The target was FabZ, a bacterial 3-hydroxyacyl-[acyl-carrier-protein] dehydratase: MHVLEKNDHVEKENHSSVESAEVLETEDLFRLLPHRAPFLMVDRLTDIHLGESVVGIKNVTFNEWFFVGHFPKKPVMPGVLIVEALAQTAGALVMYTLEKAGKNIDNSLVYFMSIEKVRFRRQVLPGDCLHLHARKVHQRNQTWRFEGEARVNGVPVTQATYTAMIQP

The starting design was a 67-residue minibinder: DALLARFVALMEFQKFIDETRAKAGSDDPDDEYKIRFRPDGTAIFEAFKLNGKEYRTKVDYLAIANQ

The two are predicted to dock like this:
């Protein structure tokens, strides 16, 4: 009886077998990141390669809070918020990778130690869809290093390199 | 709140970027910036390759205390 229920829970682990068209929706991000509206800057994750790379999706619309005052005659997404969206994308990949490896992530925290090589290539405007490319380039112990590149219609708009630490 | 403190530091970083570009007269997409976070919620902001020139400017922002 109780053994059968435990076996049912083990069979639920087989849900991972349907991950071939994997997209993480906004509500999936709630377990991976502590951020919420309006500070959760990522709508979805796609193109997920565990421990390696991911693409975050952020639709930029005119009614977003950060266009208030930025700027009165020309709405432009602040560059540091694109950098933050890339950071959240990288952090979500870390947390998802740990979760899929069977780690308990409920009390884990991704701490960003630094963001460097920050470059702003092109302005981002309402109506743009950001593709937030994050790729792990190095990992040693609990330290992860990511290269991030945000793109609009395949064109790079923002680049940055991230150093993060995972605190269990 | 650590999330709020990080967000405030990022908004101060935006101010630093805008001010640095204005002082240098730079609109170069190859200008490079860096932020390093301290455990106490303060940060170090840096700018590089300003206006196409290979040099570095480093500014230490201590909890926005110098504002």
């Amino acid at each position: 009886m109780h053994v059968l229920e435990k076996n049912d829970h083990v069979e639920k682990e087989n849900h991972s077998s349907v991950e071939s068209a994997e997209v993480l929706e906004t509500e999936d991000l709630f377990r991976l990141l502590p951020h919420r509206a309006p500070f959760l800057m990522v709508d979805r994750l796609t193109d997920i390669h565990l421990g390696e790379s991911v693409v975050g999706i952020k639709n930029v619309t005119f009614n977003e809070w950060f266009f208030v005052g930025h700027f009165p005659k020309k709405p432009v997404m602040p560059g540091v918020l694109i950098v933050e969206a890339l950071a959240q994308t990288a952090g979500a990949l870390v947390m998802y990778t740990l979760e899929k490896a069977g780690k308990n992530i409920d009390n884990s925290l991704v701490y960003f130690m630094s963001i460097e090589k920050v470059r702003f290539r092109r302005q981002v405007l309402p109506g743009d869809c950001l593709h937030l490319h994050a790729r792990k380039v190095h990992q040693r112990n609990q330290t992860w290093r990511f290269e991030g590149e945000a793109r609009v219609n395949g064109v790079p708009v923002t680049q940055a390199t991230y150093t993060a630490m995972i605190q269990p | 709140d650590a999330l709020l403190a990080r967000f405030v530091a990022l908004m101060e970083f935006q101010k630093f970027i805008d001010e640095t570009r204005a002082k240098a007269g730079s609109d170069d997409p190859d200008d490079e910036y860096k932020i390093r976070f301290r455990p106490d919620g303060t940060a170090i902001f840096e700018a590089f390759k300003l206006n196409g020139k290979e040099y570095r400017t480093k500014v230490d922002y201590l909890a926005i205390a110098n504002q």

The binder's first helix lay across a largely hydrophobic target surface including Phe39, Trp65, Val80 and Leu81, with Glu84 alongside. Its first strand paired with the target strand running from Phe112 to Phe120, and the preceding loop met target Arg121. Structures and outcomes alike were computed, with each effect coming from a comparison of predicted interfaces rather than a measurement.

## Round 1: positions 30, 34 and 37

The binder received glutamate in place of both Asp30 and Lys34, and arginine in place of Phe37. Its predicted grip loosened greatly. Glu30 added a salt bridge to target Arg119 and Arg37 made one to target Glu84, but Arg37 lost the ring's packing against target Ile115. Glu34 also put a negative charge beside target Glu116, where lysine had made a salt bridge. Those costs probably outweighed the gains.

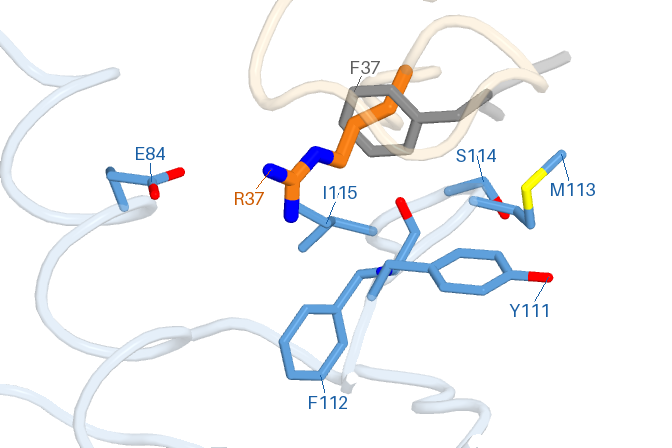
Arginine in place of Phe37 near target Glu84, Phe112 and Ile115, with the old side chain gray, the new one orange and target residues blue. The close-ups each come from a single predicted structure, whose polar contacts are dashed; the text counts only contacts that most of the models share.

## Round 2: positions 7, 10, 32 and 38

Putting asparagine in place of Phe7, lysine in place of Leu10, aspartate in place of Glu32 and glutamine in place of Arg38 made predicted binding far worse. No reliable pose emerged. Phe7 had rested on target Phe39, Trp65 and Leu81, and Leu10 on target Glu84, so making both polar plausibly spoiled the helix's binding face.

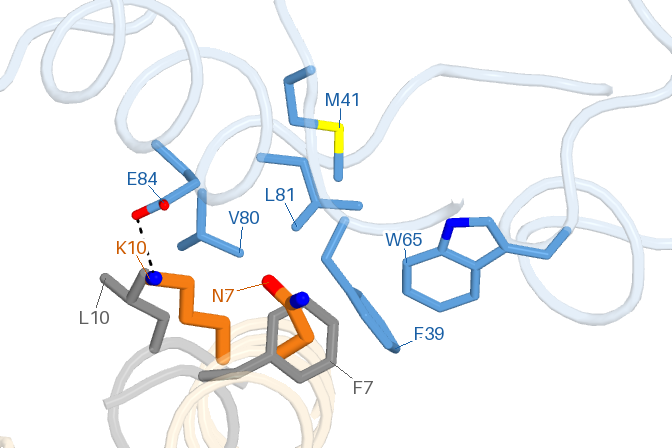
Asparagine in place of Phe7 and lysine in place of Leu10, with target Phe39, Trp65, Leu81 and Glu84.

## Round 3: positions 31 and 37

With asparagine in place of Asp31 and leucine in place of Phe37, predicted affinity was lower. Position 31 only grazed the target either way. Leu37 kept the backbone hydrogen bond to target Met113 but packed against target Phe112 instead of Ile115, suggesting that hydrophobicity alone could not replace the ring's shape.

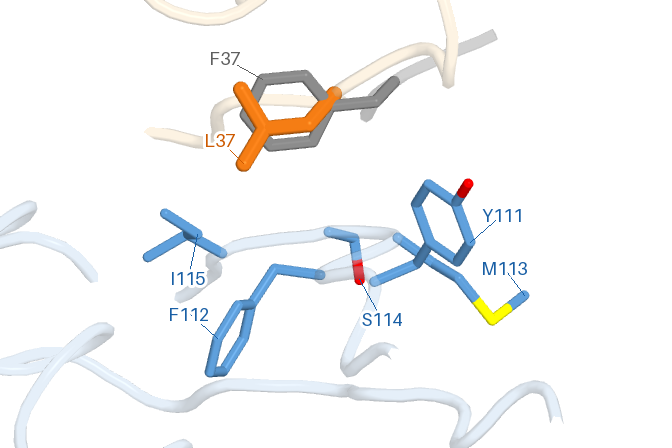
Leucine in place of Phe37, with target Phe112, Met113 and Ile115.

## Round 4: positions 31 and 37

In the variant with serine in place of Asp31 and histidine in place of Phe37, predicted recognition was much poorer than in the running best. Ser31 remained peripheral. His37 touched target Phe112 through Ser114 but lost Ile115 and the backbone bond to Met113. The binder shifted, parting its Ile17 from target Phe120. A smaller, polar ring seemed a poor substitute.

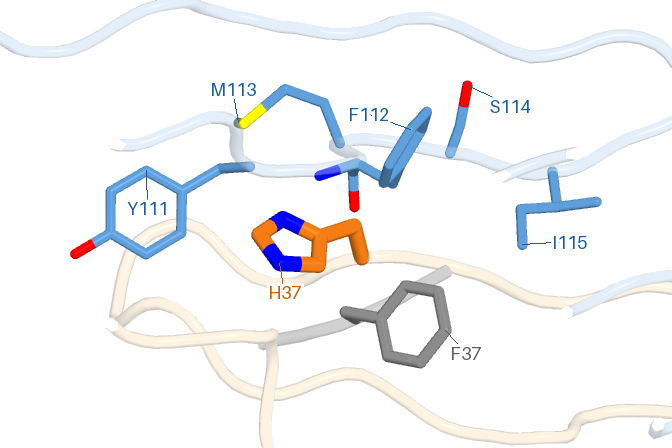
Histidine in place of Phe37, beside target Phe112 through Ile115.

## Round 5: positions 10 and 37

Once it had isoleucine in place of Leu10 and aspartate in place of Phe37, the binder was predicted to bind far more loosely. Ile10 met target Val80 instead of Glu84. Asp37 lost target Ile115, and its backbone bonded to Phe112 rather than Met113. A short carboxylate was probably ill suited to this hydrophobic spot.

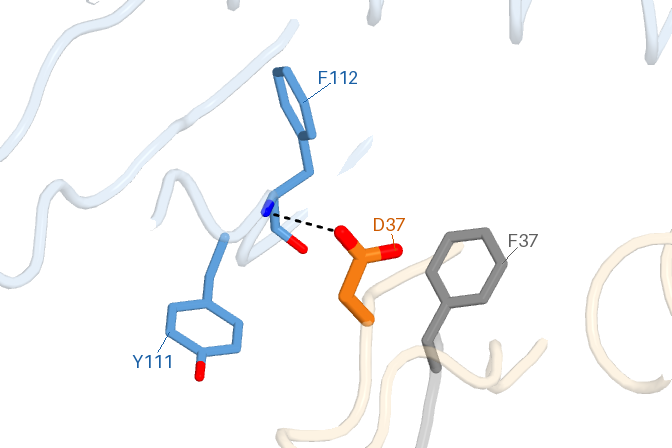
Aspartate in place of Phe37 near target Tyr111 and Phe112, with the old binder laid onto the new pose.

## Round 6: positions 3, 11, 14 and 31

If I had to sum up alanine in place of Leu3, leucine in place of Met11, threonine in place of Gln14 and isoleucine in place of Asp31, the prediction would be "much worse". The complex could not be modelled confidently. Positions 11 and 31 had been marginal, but Leu3 had covered target Pro34 and His35, and Gln14 had hydrogen-bonded to the backbone of target Gly79 and Val80. The shorter replacements may not have reached.

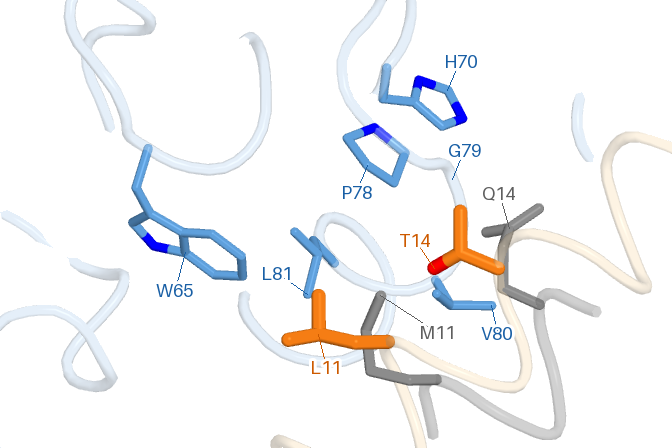
Threonine in place of Gln14 and leucine in place of Met11, with target Trp65, Gly79, Val80 and Leu81.

## Round 7: positions 6, 33 and 36

The binder received tyrosine in place of Arg6 and phenylalanine in place of both Tyr33 and Arg36. Its predicted grip tightened, and this became the running best. Arg6 had bonded to the backbone of target Phe112; Tyr6 still packed against that residue, and also packed against and hydrogen-bonded to target Glu84. Phe33 kept its strand pairing but lost target Phe120, while Phe36 barely reached the target. Tyrosine's ring and hydroxyl offered the likeliest explanation, though it was not tested alone.

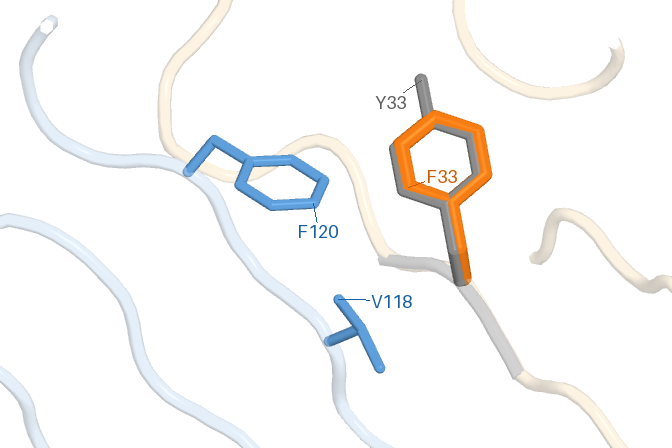
Phenylalanine in place of Tyr33, with target Val118 and Phe120.

## Round 8: positions 14, 21 and 29

Putting asparagine in place of Gln14, methionine in place of Arg21 and glycine in place of Pro29 made predicted binding far worse. The binder's placement became uncertain. Arg21 had only brushed target Phe120, but Pro29 had held against target Arg121, and glycine may have loosened that loop. Asparagine kept Gln14's amide on a shorter arm, perhaps too short for the target backbone.

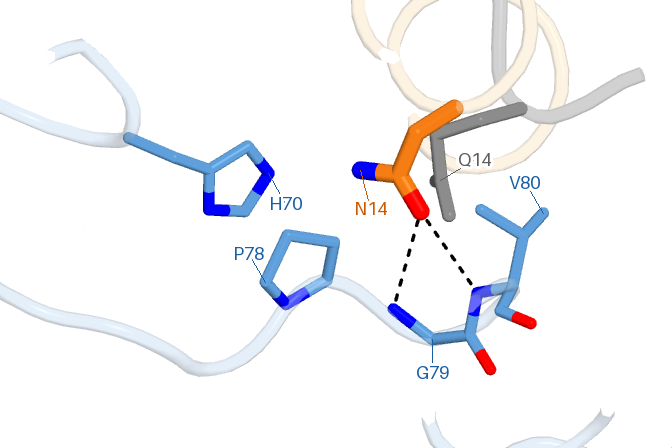
Asparagine in place of Gln14, with target Pro78, Gly79 and Val80.

## Round 9: positions 11 and 33

With leucine in place of both Met11 and Phe33, predicted affinity was much lower. Both gained packing, Leu11 against target Trp65, Pro78 and Leu81, and Leu33 against target Val118 and Phe120. However, binder Ile17 lost target Phe120, and the backbone bonds from binder Pro29 to target Arg121 and binder Phe37 to target Met113 disappeared. The local gains may have unseated the wider interface.

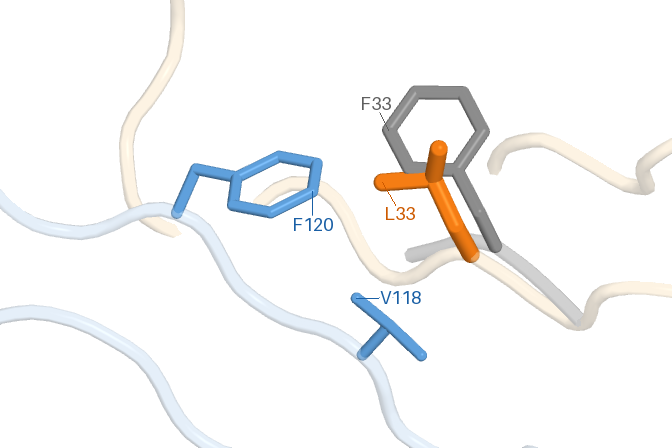
Leucine in place of Phe33, with target Val118 and Phe120.

## Round 10: positions 50 and 58

In the variant with isoleucine in place of Leu50 and glutamate in place of Lys58, predicted recognition about equalled that of the running best. Neither position, one in a loop and one on the third strand, touched the target consistently before or after. The swaps were not kept.

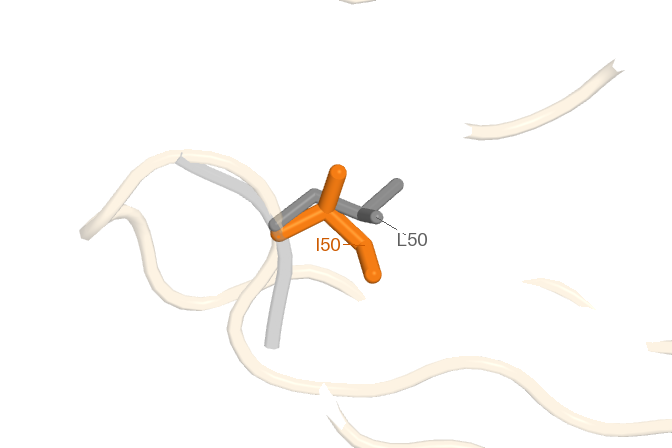
Isoleucine in place of Leu50, with no target residue close enough to draw.

## Round 11: positions 33, 34 and 37

Once it had glutamate in place of Phe33, asparagine in place of Lys34 and tryptophan in place of Phe37, the binder was predicted to bind far more loosely. No convincing pose remained. All three lay on the pairing strand. Glu33 would bring charge near target Val118 and Phe120, and Trp37 might crowd Phe112 and Ile115, but the blame could not be apportioned.

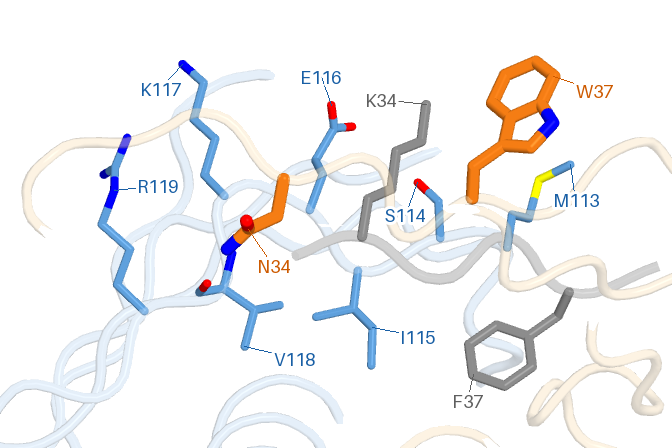
Tryptophan in place of Phe37 and asparagine in place of Lys34 along target Met113 to Arg119, with the variant laid onto the earlier design's pose.

## Round 12: positions 6 and 29

For tryptophan in place of Tyr6 and aspartate in place of Pro29, the one-word prediction was "worse". Trp6 kept a hydrogen bond to target Glu84 but packed against Ile115 instead of Glu84 and Phe112, and binder Phe37 lost Phe112 too. Asp29 added a salt bridge to target Arg121. That apparently did not offset the rearranged packing or the loss of proline's rigidity.

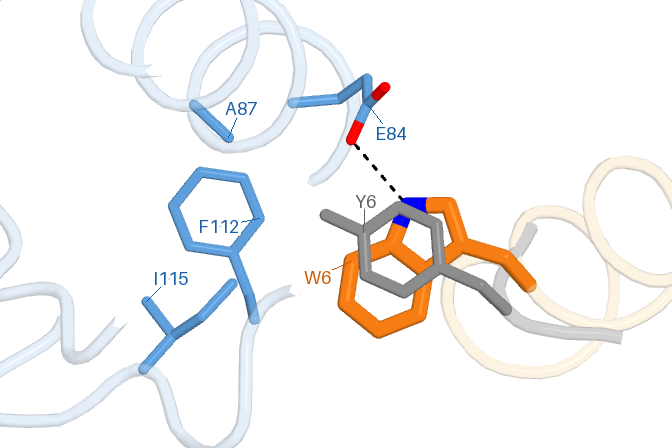
Tryptophan in place of Tyr6, with target Glu84, Phe112 and Ile115.

## Round 13: positions 30, 36 and 37

The binder received glutamate in place of Asp30, tyrosine in place of Phe36 and serine in place of Phe37. Its predicted grip loosened sharply. Glu30 added a salt bridge to target Arg119, and Tyr36 packed against target Ser114. Ser37, however, traded the backbone bond to target Met113 and all the ring's packing for a hydrogen bond to target Tyr111, probably the main cost.

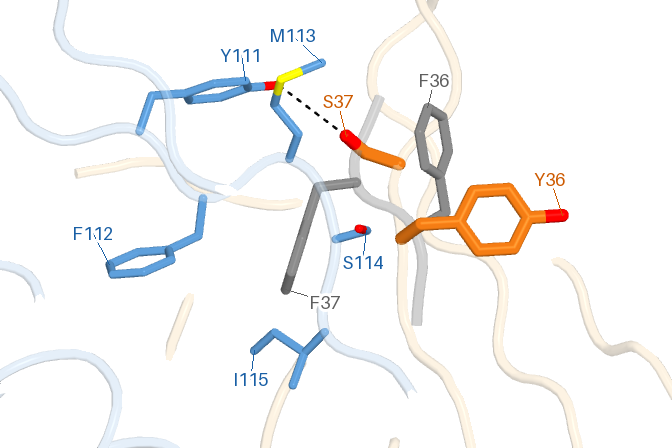
Serine in place of Phe37 and tyrosine in place of Phe36, along target Tyr111 to Ile115.

## Round 14: positions 7 and 32

Putting tyrosine in place of Phe7 and aspartate in place of Glu32 made predicted binding far worse. Tyr7 retained target Phe39 and Trp65 and added hydrogen bonds to target Glu84 and Gln88. Asp32 kept the salt bridge to target Arg119 but lost packing against it and Lys117. Burying a hydroxyl may have been costly, though the contacts did not readily explain so large a drop.

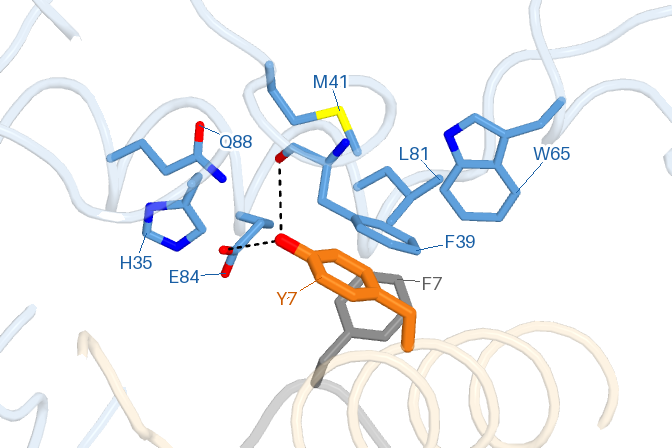
Tyrosine in place of Phe7, with target Phe39, Trp65, Glu84 and Gln88.

## Round 15: positions 7, 11, 17 and 34

With isoleucine in place of Phe7, threonine in place of Met11, alanine in place of Ile17 and methionine in place of Lys34, predicted affinity was much lower. The binder took a different pose. Ile7 left target Phe39 and Trp65 for Val80, which Thr11 only grazed. Ala17 lost target Phe120, and Met34 met target Arg119 instead of Glu116. The smaller side chains probably no longer anchored the helix.

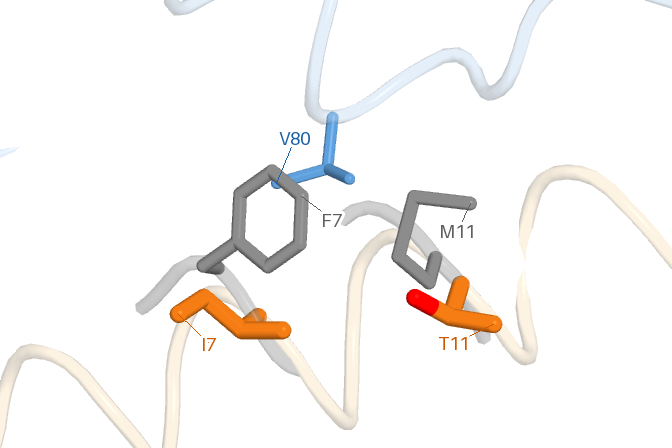
Isoleucine in place of Phe7 and threonine in place of Met11 near target Val80, with the old binder laid onto the new pose.

## Round 16: positions 48 and 49

In the variant with histidine in place of Phe48 and phenylalanine in place of Lys49, predicted recognition improved, making it the running best. Neither second-strand position had a lasting target contact before or after. Elsewhere, binder Met11, Phe33 and Phe36 gained packing against target Leu81, Phe120 and Ser114, respectively, while Phe33 lost its backbone bond to target Lys117. The effect was presumably indirect.

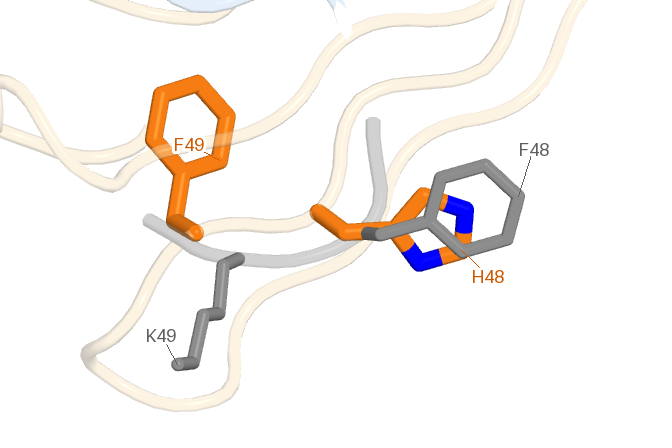
Phenylalanine in place of Lys49 and histidine in place of Phe48, with no target residue close enough to draw.

## Round 17: positions 6, 13 and 36

Once it had glutamine in place of Tyr6, tyrosine in place of Phe13 and leucine in place of Phe36, the binder was predicted to bind more loosely. Tyr13 still lay against target Val80. Gln6 gave up target Glu84 for a bond to the backbone of Phe112, and Leu36 lost the ring's packing against target Ser114 and Glu116. Either missing ring could have mattered.

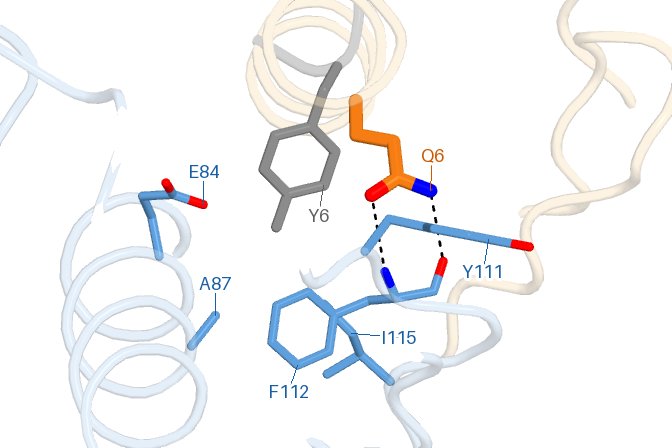
Glutamine in place of Tyr6, with target Glu84, Phe112 and Ile115.

## Round 18: positions 22, 34, 38 and 45

For glutamate in place of Ala22, asparagine in place of both Lys34 and Arg38, and leucine in place of Phe45, the one-word prediction was "better", and all four were kept. Only position 34 consistently touched the target. Like lysine, asparagine packed against target Glu116, but it added a hydrogen bond to the backbone of Lys117. Binder Phe13 also gained target Val118. The new bond plausibly helped, although Asn34 had also appeared, with different partners, in round 11's poor variant.

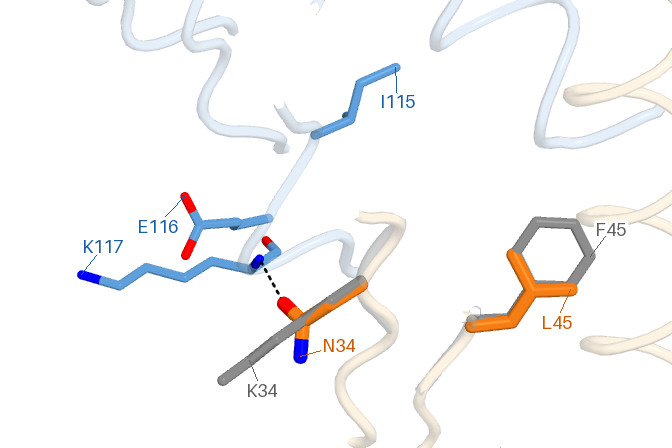
Asparagine in place of Lys34 and leucine in place of Phe45, with target Ile115, Glu116 and Lys117.

## The design and its target

The best design overall combined the swaps from rounds 7, 16 and 18: DALLAYFVALMEFQKFIDETREKAGSDDPDDEFNIFFNPDGTAILEAHFLNGKEYRTKVDYLAIANQ

It had a confidently modelled interface and was predicted to bind far better than the start.

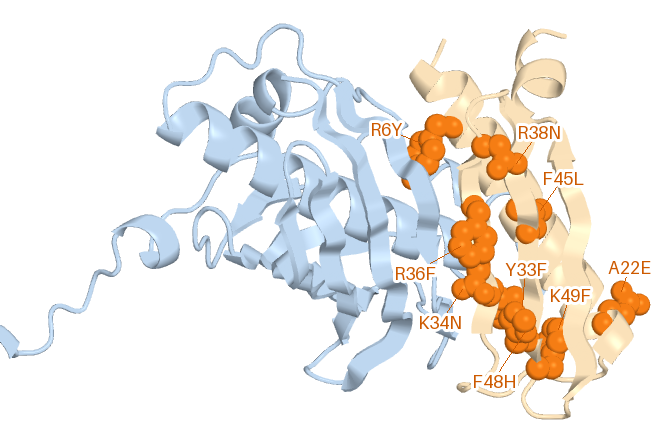
The final complex, with the target pale blue, the binder pale orange and side chains that differ from the start as orange spheres.

The predictions favored a binder strand paired with target Met113, Ile115 and Val118. It carried Phe33 against target Phe120, Asn34 reaching the Lys117 backbone, Phe36 over Ser114 and Glu116, and Ile35 and Phe37 against Ile115. Every variant replacing Phe37 fared worse, leucine least so, although other swaps always came along.

On the binder's helix, the predictions favored Phe7 against target Phe39 and Trp65, tyrosine at 6 for target Glu84 and Phe112, and glutamine's reach at 14 for the Gly79 and Val80 backbone. Hydrophobic side chains at binder positions 3, 10, 13 and 17 completed that face, while acidic ones at 30 and 32 met target Arg121 and Arg119.

The results argued against shrinking these anchors, making the hydrophobic ones polar, or placing an acid beside target Glu116. Extra salt bridges and hydrogen bonds did not rescue predicted binding when established packing or strand pairing was lost.